# Designing a minibinder against HARBI1

The site on the putative nuclease HARBI1 from Lophotrochozoa is a largely nonpolar helical face, bordered by loops and charged side chains. A binder has to cover that greasy surface closely without stranding polar groups away from water. Here, an 85-residue minibinder was mutated in steps, each compared with the best design so far, called the reference. All structures and binding effects below were computed, and none was measured.

Target sequence: MQVVFHAVANFPNVIGCVDCTHVKIATPAVNEREYVNRKNYHTINVQLICDADASIMNCVVRWPGSVHDARILRESPVFIKFETMPRPLEGFILGDSGYMLRDWLLTPYIHVANAEQQRYNDSHCATRCIIERCNGILKRRWHCLHTGLRYEPGKACQIIMACIVLQNIAVKLRLPVPGEDDHPVDDDNDGNEATTKEAFQP

Starting binder: MKFNFKFPEYFKGIFGDDDLEQILGLIEVLKEAKKKKVIHFNVGEYSGIKAIEFLFGFLEENVKDDPEMQKEVEELKKEILEKLQ

Co-folded model of the target and the binder:
């Protein structure tokens, strides 16, 4: 087998992208502070992994909004599987700079030292646009995930999970993205601490 | 099948009107789909069937006093799950 460095430019063998997004919830009766994110909202921090078609392959829907994305991934079943199970080295997951670099998890350079690293970051950013689009479409289709859920964490997580499954069905059936003709996109209200635009786009 | 106006109110305010339109539209497309090919909709180890059963659980609870809607919901649930397998 010969590894071709076109992989750096166009990322062959990318099997998915990982990111987290916050969903606002009602003020919890128990452990309230753990649910407060950096933007001072009570949230669930939801991890999603999508494929190239923006289908959600995996998710973690249980963590309070104060928990960092890297911890959610490190403690997830998918992390354990990639770290401990034999697998072909045919696939990578892309994550933003808030994640840790692994043999299977590619992250961008924080400080670009040369043109090759810049080309890598450009390809990485271009490929990761699909998970950012996935997060945005999820909240446009399910307005309750955008505006917030008036429920305690347990019920809120059940509703979030149901919306994620319904979103996958909609993507697989190629249903139109809601609001492209009728409503403005309002996805920039996301309280995602690990993937803020200021961190990636100077 | 055409959803009547009473159907959205049975979700008891979990979803706003826009979300209910998306749910009803999705259900209608799934009902009218002619393909029997299984659409994989599990998310990792989380069963998509469990998520669909959760949503229909809300509907079933809220239509308990309406036998015609109970039958309609049960038939729709069965048809949707069949198309997703």
């Amino acid at each position: 087998m010969q590894v071709v460095f076109h992989a750096v430019a166009n990322f062959p063998n990318v099997i998915g992208c990982v990111d987290c997004t916050h969903v606002k919830i009602a003020t919890p009766a128990v452990n309230e502070r753990e649910y407060v994110n950096r933007k001072n909202y009570h949230t669930i921090n939801v991890q999603l992994i999508c494929d190239a078609d923006a289908s959600i392959m995996n998710c973690v829907v249980r963590w309070p909004g104060s928990v960092h994305d890297a911890r959610i991934l490190r403690e997830s079943p998918v992390f354990i599987k990639f770290e401990t199970m034999p697998r072909p080295l045919e696939g990578f997951i892309l994550g933003d700079s808030g994640y840790m670099l692994r043999d299977w998890l590619l992250t961008p350079y924080i400080h670009v030292a040369n043109a090759e690293q810049q080309r890598y970051n450009d390809s990485h950013c271009a490929t990761r646009c699909i998970i950012e689009r996935c997060n945005g479409i999820l909240k446009r289709r399910w307005h309750c995930l955008h505006t917030g859920l008036r429920y305690e964490p347990g019920k809120a997580c059940q509703i979030i999970m149901a919306c994620i499954v319904l979103q996958n069905i909609a993507v697989k059936l190629r249903l139109p993205v809601p609001g492209e003709d009728d409503h403005p996109v309002d996805d920039d209200n996301d309280g995602n601490e690990a993937t803020t635009k200021e961190a990636f786009q100077p | 099948m055409k959803f009547n106006f009473k159907f959205p109110e049975y979700f008891k305010g979990i979803f706003g009107d826009d979300d209910l339109e998306q749910i009803l539209g999705l259900i209608e497309v799934l009902k009218e789909a002619k393909k029997k090919k299984v659409i994989h909709f599990n998310v990792g180890e989380y069963s998509g069937i469990k998520a669909i059963e959760f949503l229909f659980g809300f509907l079933e609870e809220n239509v308990k006093d309406d036998p015609e809607m109970q039958k309609e919901v049960e038939e729709l649930k069965k048809e949707i799950l069949e198309k997703l397998q």

## F to S at position 58

In this model, F to S at position 58 appeared to leave the binder worse at binding the target. F58, in the binder's second helix, had rested against target K155, and the variant could not be placed reliably. Serine probably offered too little surface for the lysine's hydrocarbon stem.

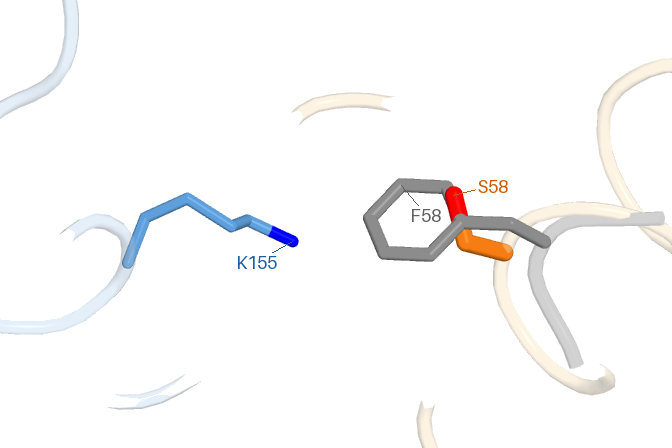
F to S at position 58 beside target K155, with the old side chain gray, the new one orange and the target blue. Dashes in these pictures mark polar contacts in a single prediction; some don't hold up in repeat predictions, and the text doesn't count them.

## G to Y at position 48, L to A at position 55

Together, G to Y at position 48 and L to A at position 55 were predicted to hinder binding. These second-helix residues had only grazed target V165 and L166, respectively. No dependable pose emerged, so crowding by tyrosine and a gap left by alanine both remained possible causes.

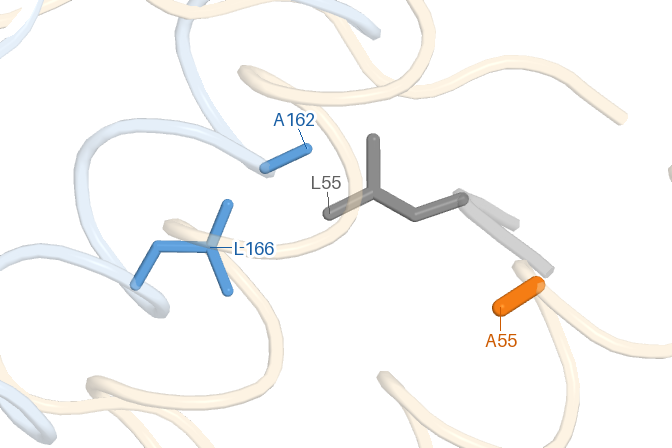
L to A at position 55, with target A162 and L166.

## F to E at position 41, L to M at position 84

Under F to E at position 41 and L to M at position 84, predicted binding was preserved. Binder loop residue F41 had packed against target I169. Glutamate kept that contact, reached N168 and formed a salt bridge with K172, perhaps offsetting the lost ring. Position 84, in the third helix, made no lasting contact either way. Neither mutation was kept.

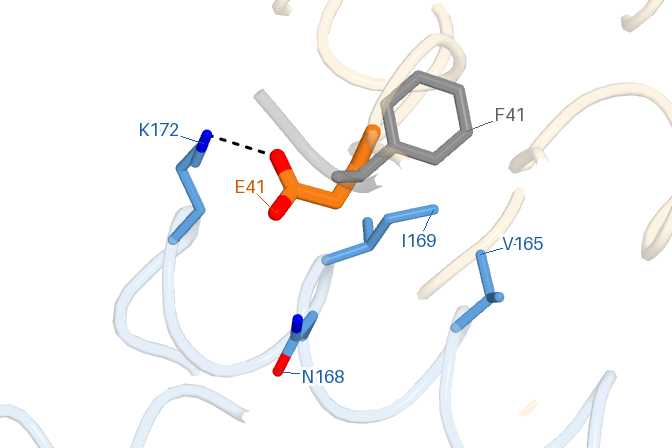
F to E at position 41, with target V165, N168, I169 and K172.

## I to V at position 14, E to H at position 45

I to V at position 14 with E to H at position 45 appeared to weaken modelled binding. In the binder's loops, I14 had lain against target Y151 and I159, while E45 had no steady partner. Shortening the isoleucine may have loosened its packing, but the pose was uncertain and the two effects could not be separated.

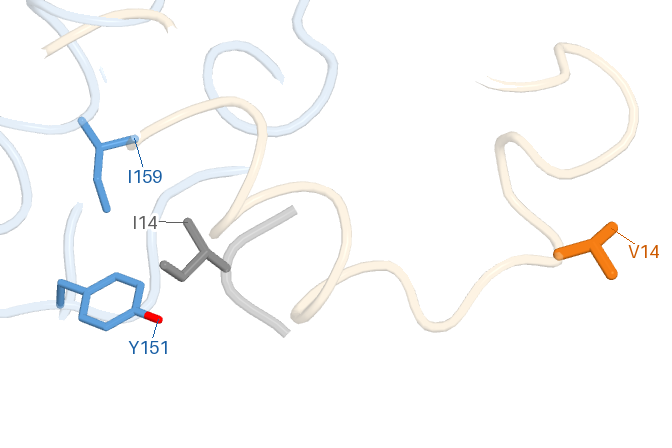
I to V at position 14, with target Y151 and I159.

## F to Y at position 58

For this binder, F to Y at position 58 was expected to hinder binding. The ring that had met target K155 remained, yet no trustworthy pose was found. Serine and tyrosine both introduce a hydroxyl, suggesting that the position preferred a wholly nonpolar side chain.

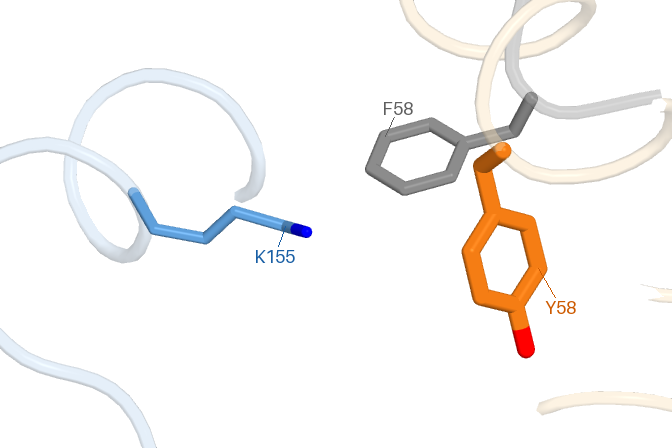
F to Y at position 58, with target K155.

## G to P at position 13, F to I at position 54

Computed binding was impaired by G to P at position 13 with F to I at position 54. The binder's loop glycine had brushed target Y151, and its helical F54 had covered Q158 and A162. The variant's placement was unresolved. Proline restricts the backbone and isoleucine lacks a flat ring, so either could have been responsible.

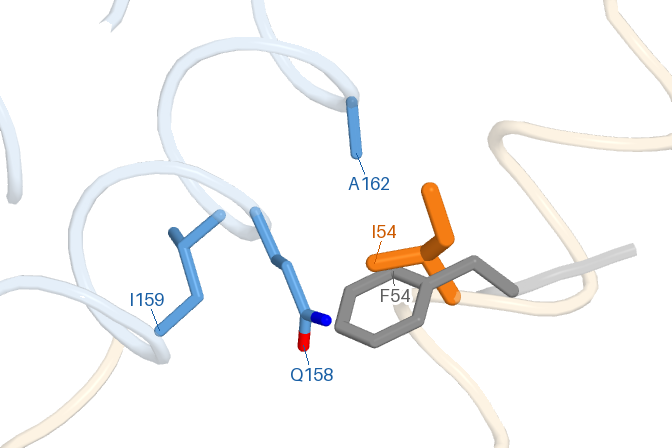
F to I at position 54, with target Q158, I159 and A162.

## D to L at position 19, N to Q at position 42

In the model, D to L at position 19 and N to Q at position 42 left the binder worse at binding, with no reliable pose. Binder loop residue D19 had packed along target W142, H143 and C144, hydrogen-bonding to the backbone of the last two. N42 had only skimmed I56 and N168. Leucine's side chain cannot form hydrogen bonds, a plausible but unisolated cause.

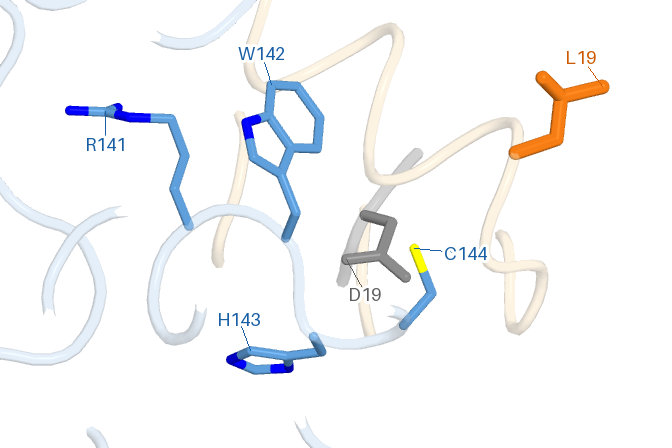
D to L at position 19, with target R141, W142, H143 and C144.

## I to Y at position 23, L to Y at position 26

I to Y at position 23 with L to Y at position 26 was predicted to be binding-neutral. In the binder's first helix, position 23 lost target W142, while position 26 kept L166 and traded L175 for W142 and C163. Binder F15 and D19 let go of C144 as Q22 picked it up. Gains and losses apparently balanced, and the starting design remained the reference.

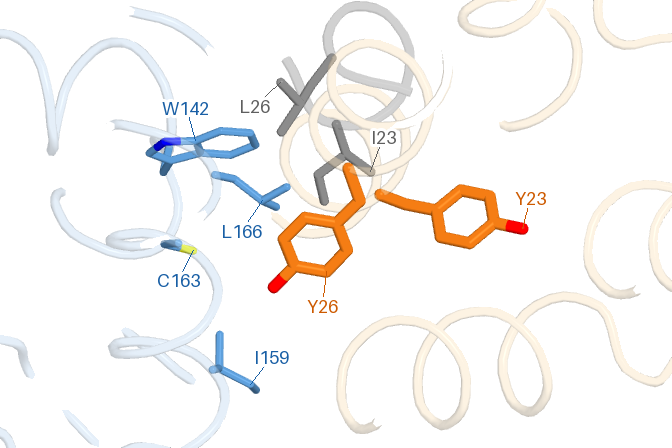
I to Y at position 23 and L to Y at position 26, with target W142, I159, C163 and L166.

## V to F at position 29

With V to F at position 29, predicted binding was greatly improved. This first-helix valine had reached only target L175, whereas phenylalanine nestled among L166, I169, A170, L173 and L175. The larger ring probably filled a hydrophobic hollow that valine left open. The pose shifted, bringing binder F11 onto target W142 and pulling D19 off C144. This became the reference.

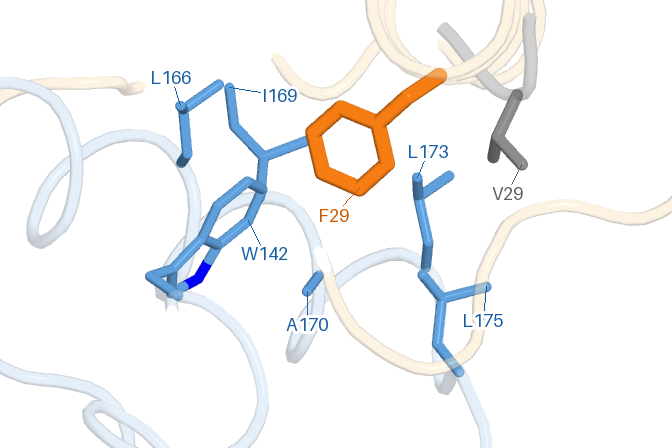
V to F at position 29, with target W142, L166, I169, A170, L173 and L175.

## F to N at position 29, A to N at position 33

F to N at position 29 with A to N at position 33 appeared to make modelled binding far worse. Binder F29 had occupied the hollow, and A33 had lightly touched target I169 and L173. The binder adopted another pose in which neither asparagine held a contact, consistent with polar amides being ill suited to this patch.

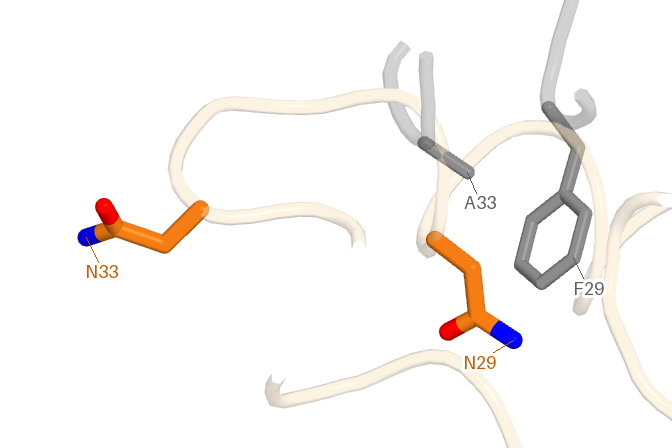
F to N at position 29 and A to N at position 33, with no target residue near enough to draw.

## K to S at position 12, L to A at position 26

K to S at position 12 and L to A at position 26 were together predicted to hinder binding severely. Binder K12, in a loop, had grazed target H143, and L26 had packed against L166. Both contacts vanished in a different pose. Since tyrosine had been tolerated at 26, lost bulk there was a likely, though unproven, cause.

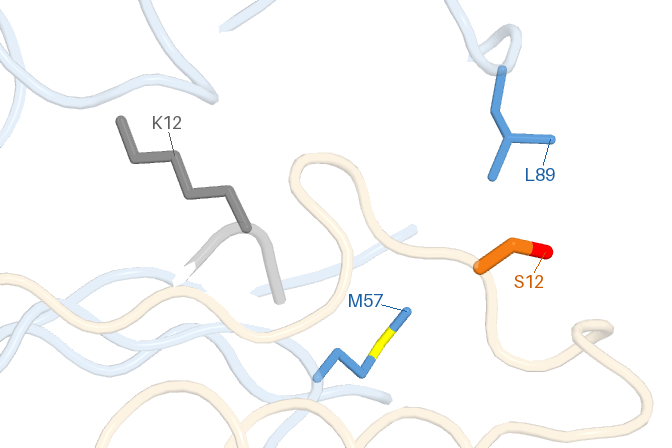
K to S at position 12, with target M57 and L89.

## E to G at position 45

Under E to G at position 45, computed binding was sharply impaired. In the current reference, binder E45 formed a salt bridge with target K81. Glycine made no stable contact, and the binder docked differently. Losing the charge pair probably mattered, and a second glycine beside G44 may also have slackened the loop.

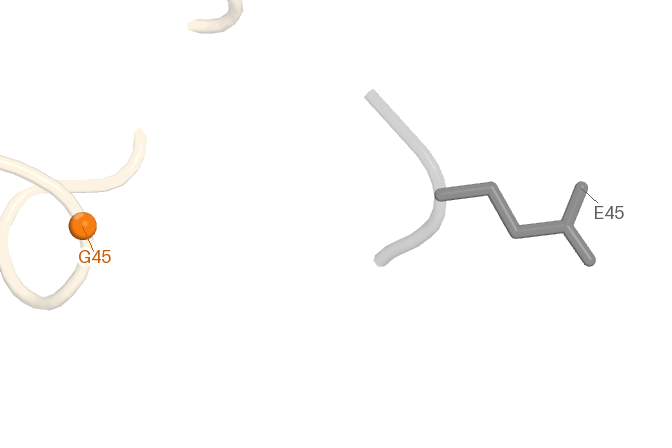
E to G at position 45, with no target residue within drawing range.

## L to K at position 20, Y to I at position 46

In this model, L to K at position 20 with Y to I at position 46 appeared to improve binding. Position 20, in the first helix, stayed clear of the target, while loop position 46 moved from target M161 to C59. Binder Y10 gained P178 and H40 gained K172, though E32 lost L173. Isoleucine may have fitted better against the target's strand, but neither mutation was tested alone. Both entered the reference.

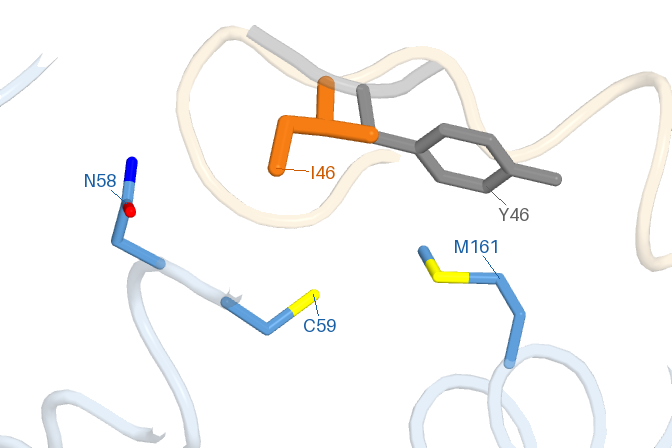
Y to I at position 46, with target N58, C59 and M161.

## F to I at position 11, K to G at position 12

The combination of F to I at position 11 and K to G at position 12 was expected to hinder binding. Binder F11 had packed on target W142 and made backbone hydrogen bonds with R141 and H143. Isoleucine kept W142 and R141 but lost the H143 bond, and glycine merely brushed H143 and C144. As the pose shifted, binder Y10, F15 and L26 also lost contacts, suggesting a less well seated loop.

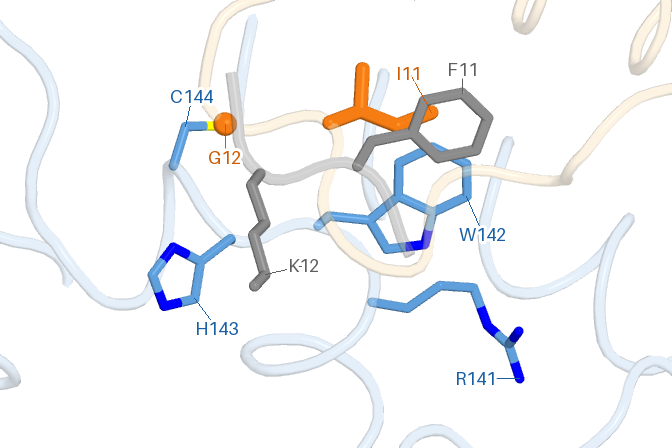
F to I at position 11 and K to G at position 12, with target R141, W142, H143 and C144.

## P to S at position 8, E to G at position 45

Predicted binding was heavily impaired by P to S at position 8 with E to G at position 45. Loop position 8 had no steady contact before or after. The salt bridge to target K81 again disappeared, and despite some new packing, the shifted pose cost binder F11 its backbone bond to R141. The earlier single mutation suggested that G45 could account for this outcome.

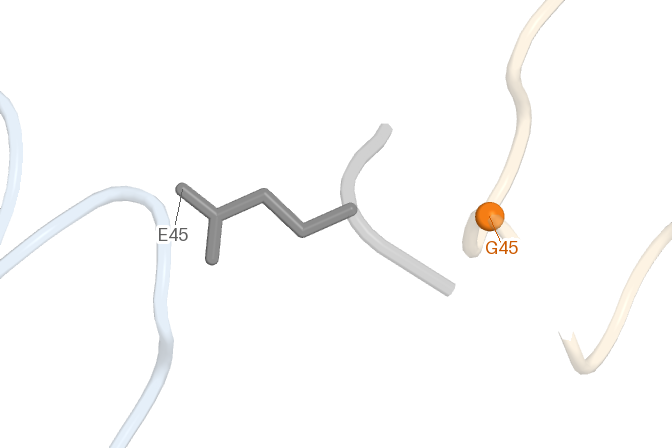
E to G at position 45, with no target residue close enough to show.

## F to M at position 7

F to M at position 7 left modelled binding no better or worse. Both side chains packed against target L175 from the binder's N-terminal loop, so a flexible nonpolar group apparently sufficed. Binder E9, F15 and H40 each lost a contact without evident cost. The mutation was not kept.

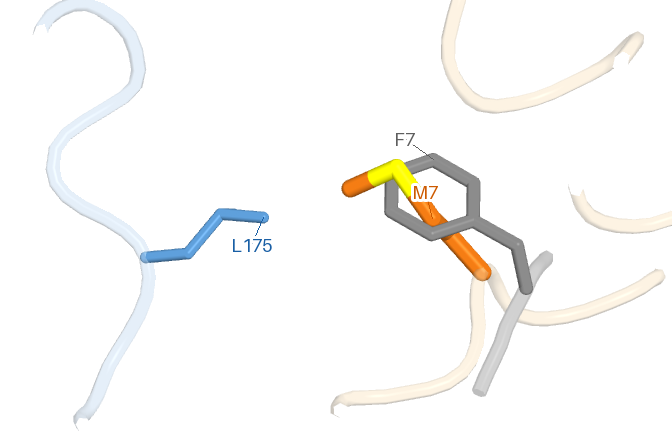
F to M at position 7, with target L175.

## The final design

The best design carried V to F at position 29, L to K at position 20 and Y to I at position 46. It was predicted to bind far better than the start, with a confidently modelled interface.

Final binder: MKFNFKFPEYFKGIFGDDDKEQILGLIEFLKEAKKKKVIHFNVGEISGIKAIEFLFGFLEENVKDDPEMQKEVEELKKEILEKLQ

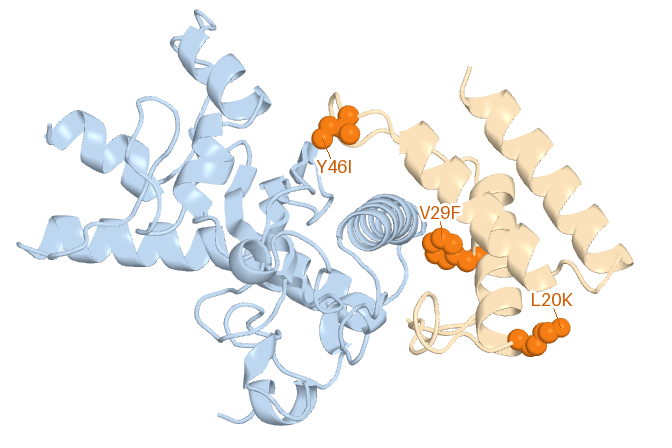
The final complex, with the target pale blue, the binder pale orange and the changed side chains as orange spheres.

## What this target wants

The predictions favored a large nonpolar ring at binder position 29, set among target W142, L166, I169, A170, L173 and L175, with a bulky neighbor at 26. Binder F15 and F54 covered the surface around I159, while V43 and I46 lay against C59. Polar anchors ringed this packing: E45 paired with target K81, and the backbones of F11 and G44 bonded to R141, H143 and M57. Position 7 tolerated methionine and, in the starting design, position 41 tolerated glutamate.

The clearest things to avoid were glycine at 45 and serine or tyrosine at 58. Paired mutations also argued, less directly, against polar residues at 29 and 33 and against smaller side chains at 11, 26 and 54.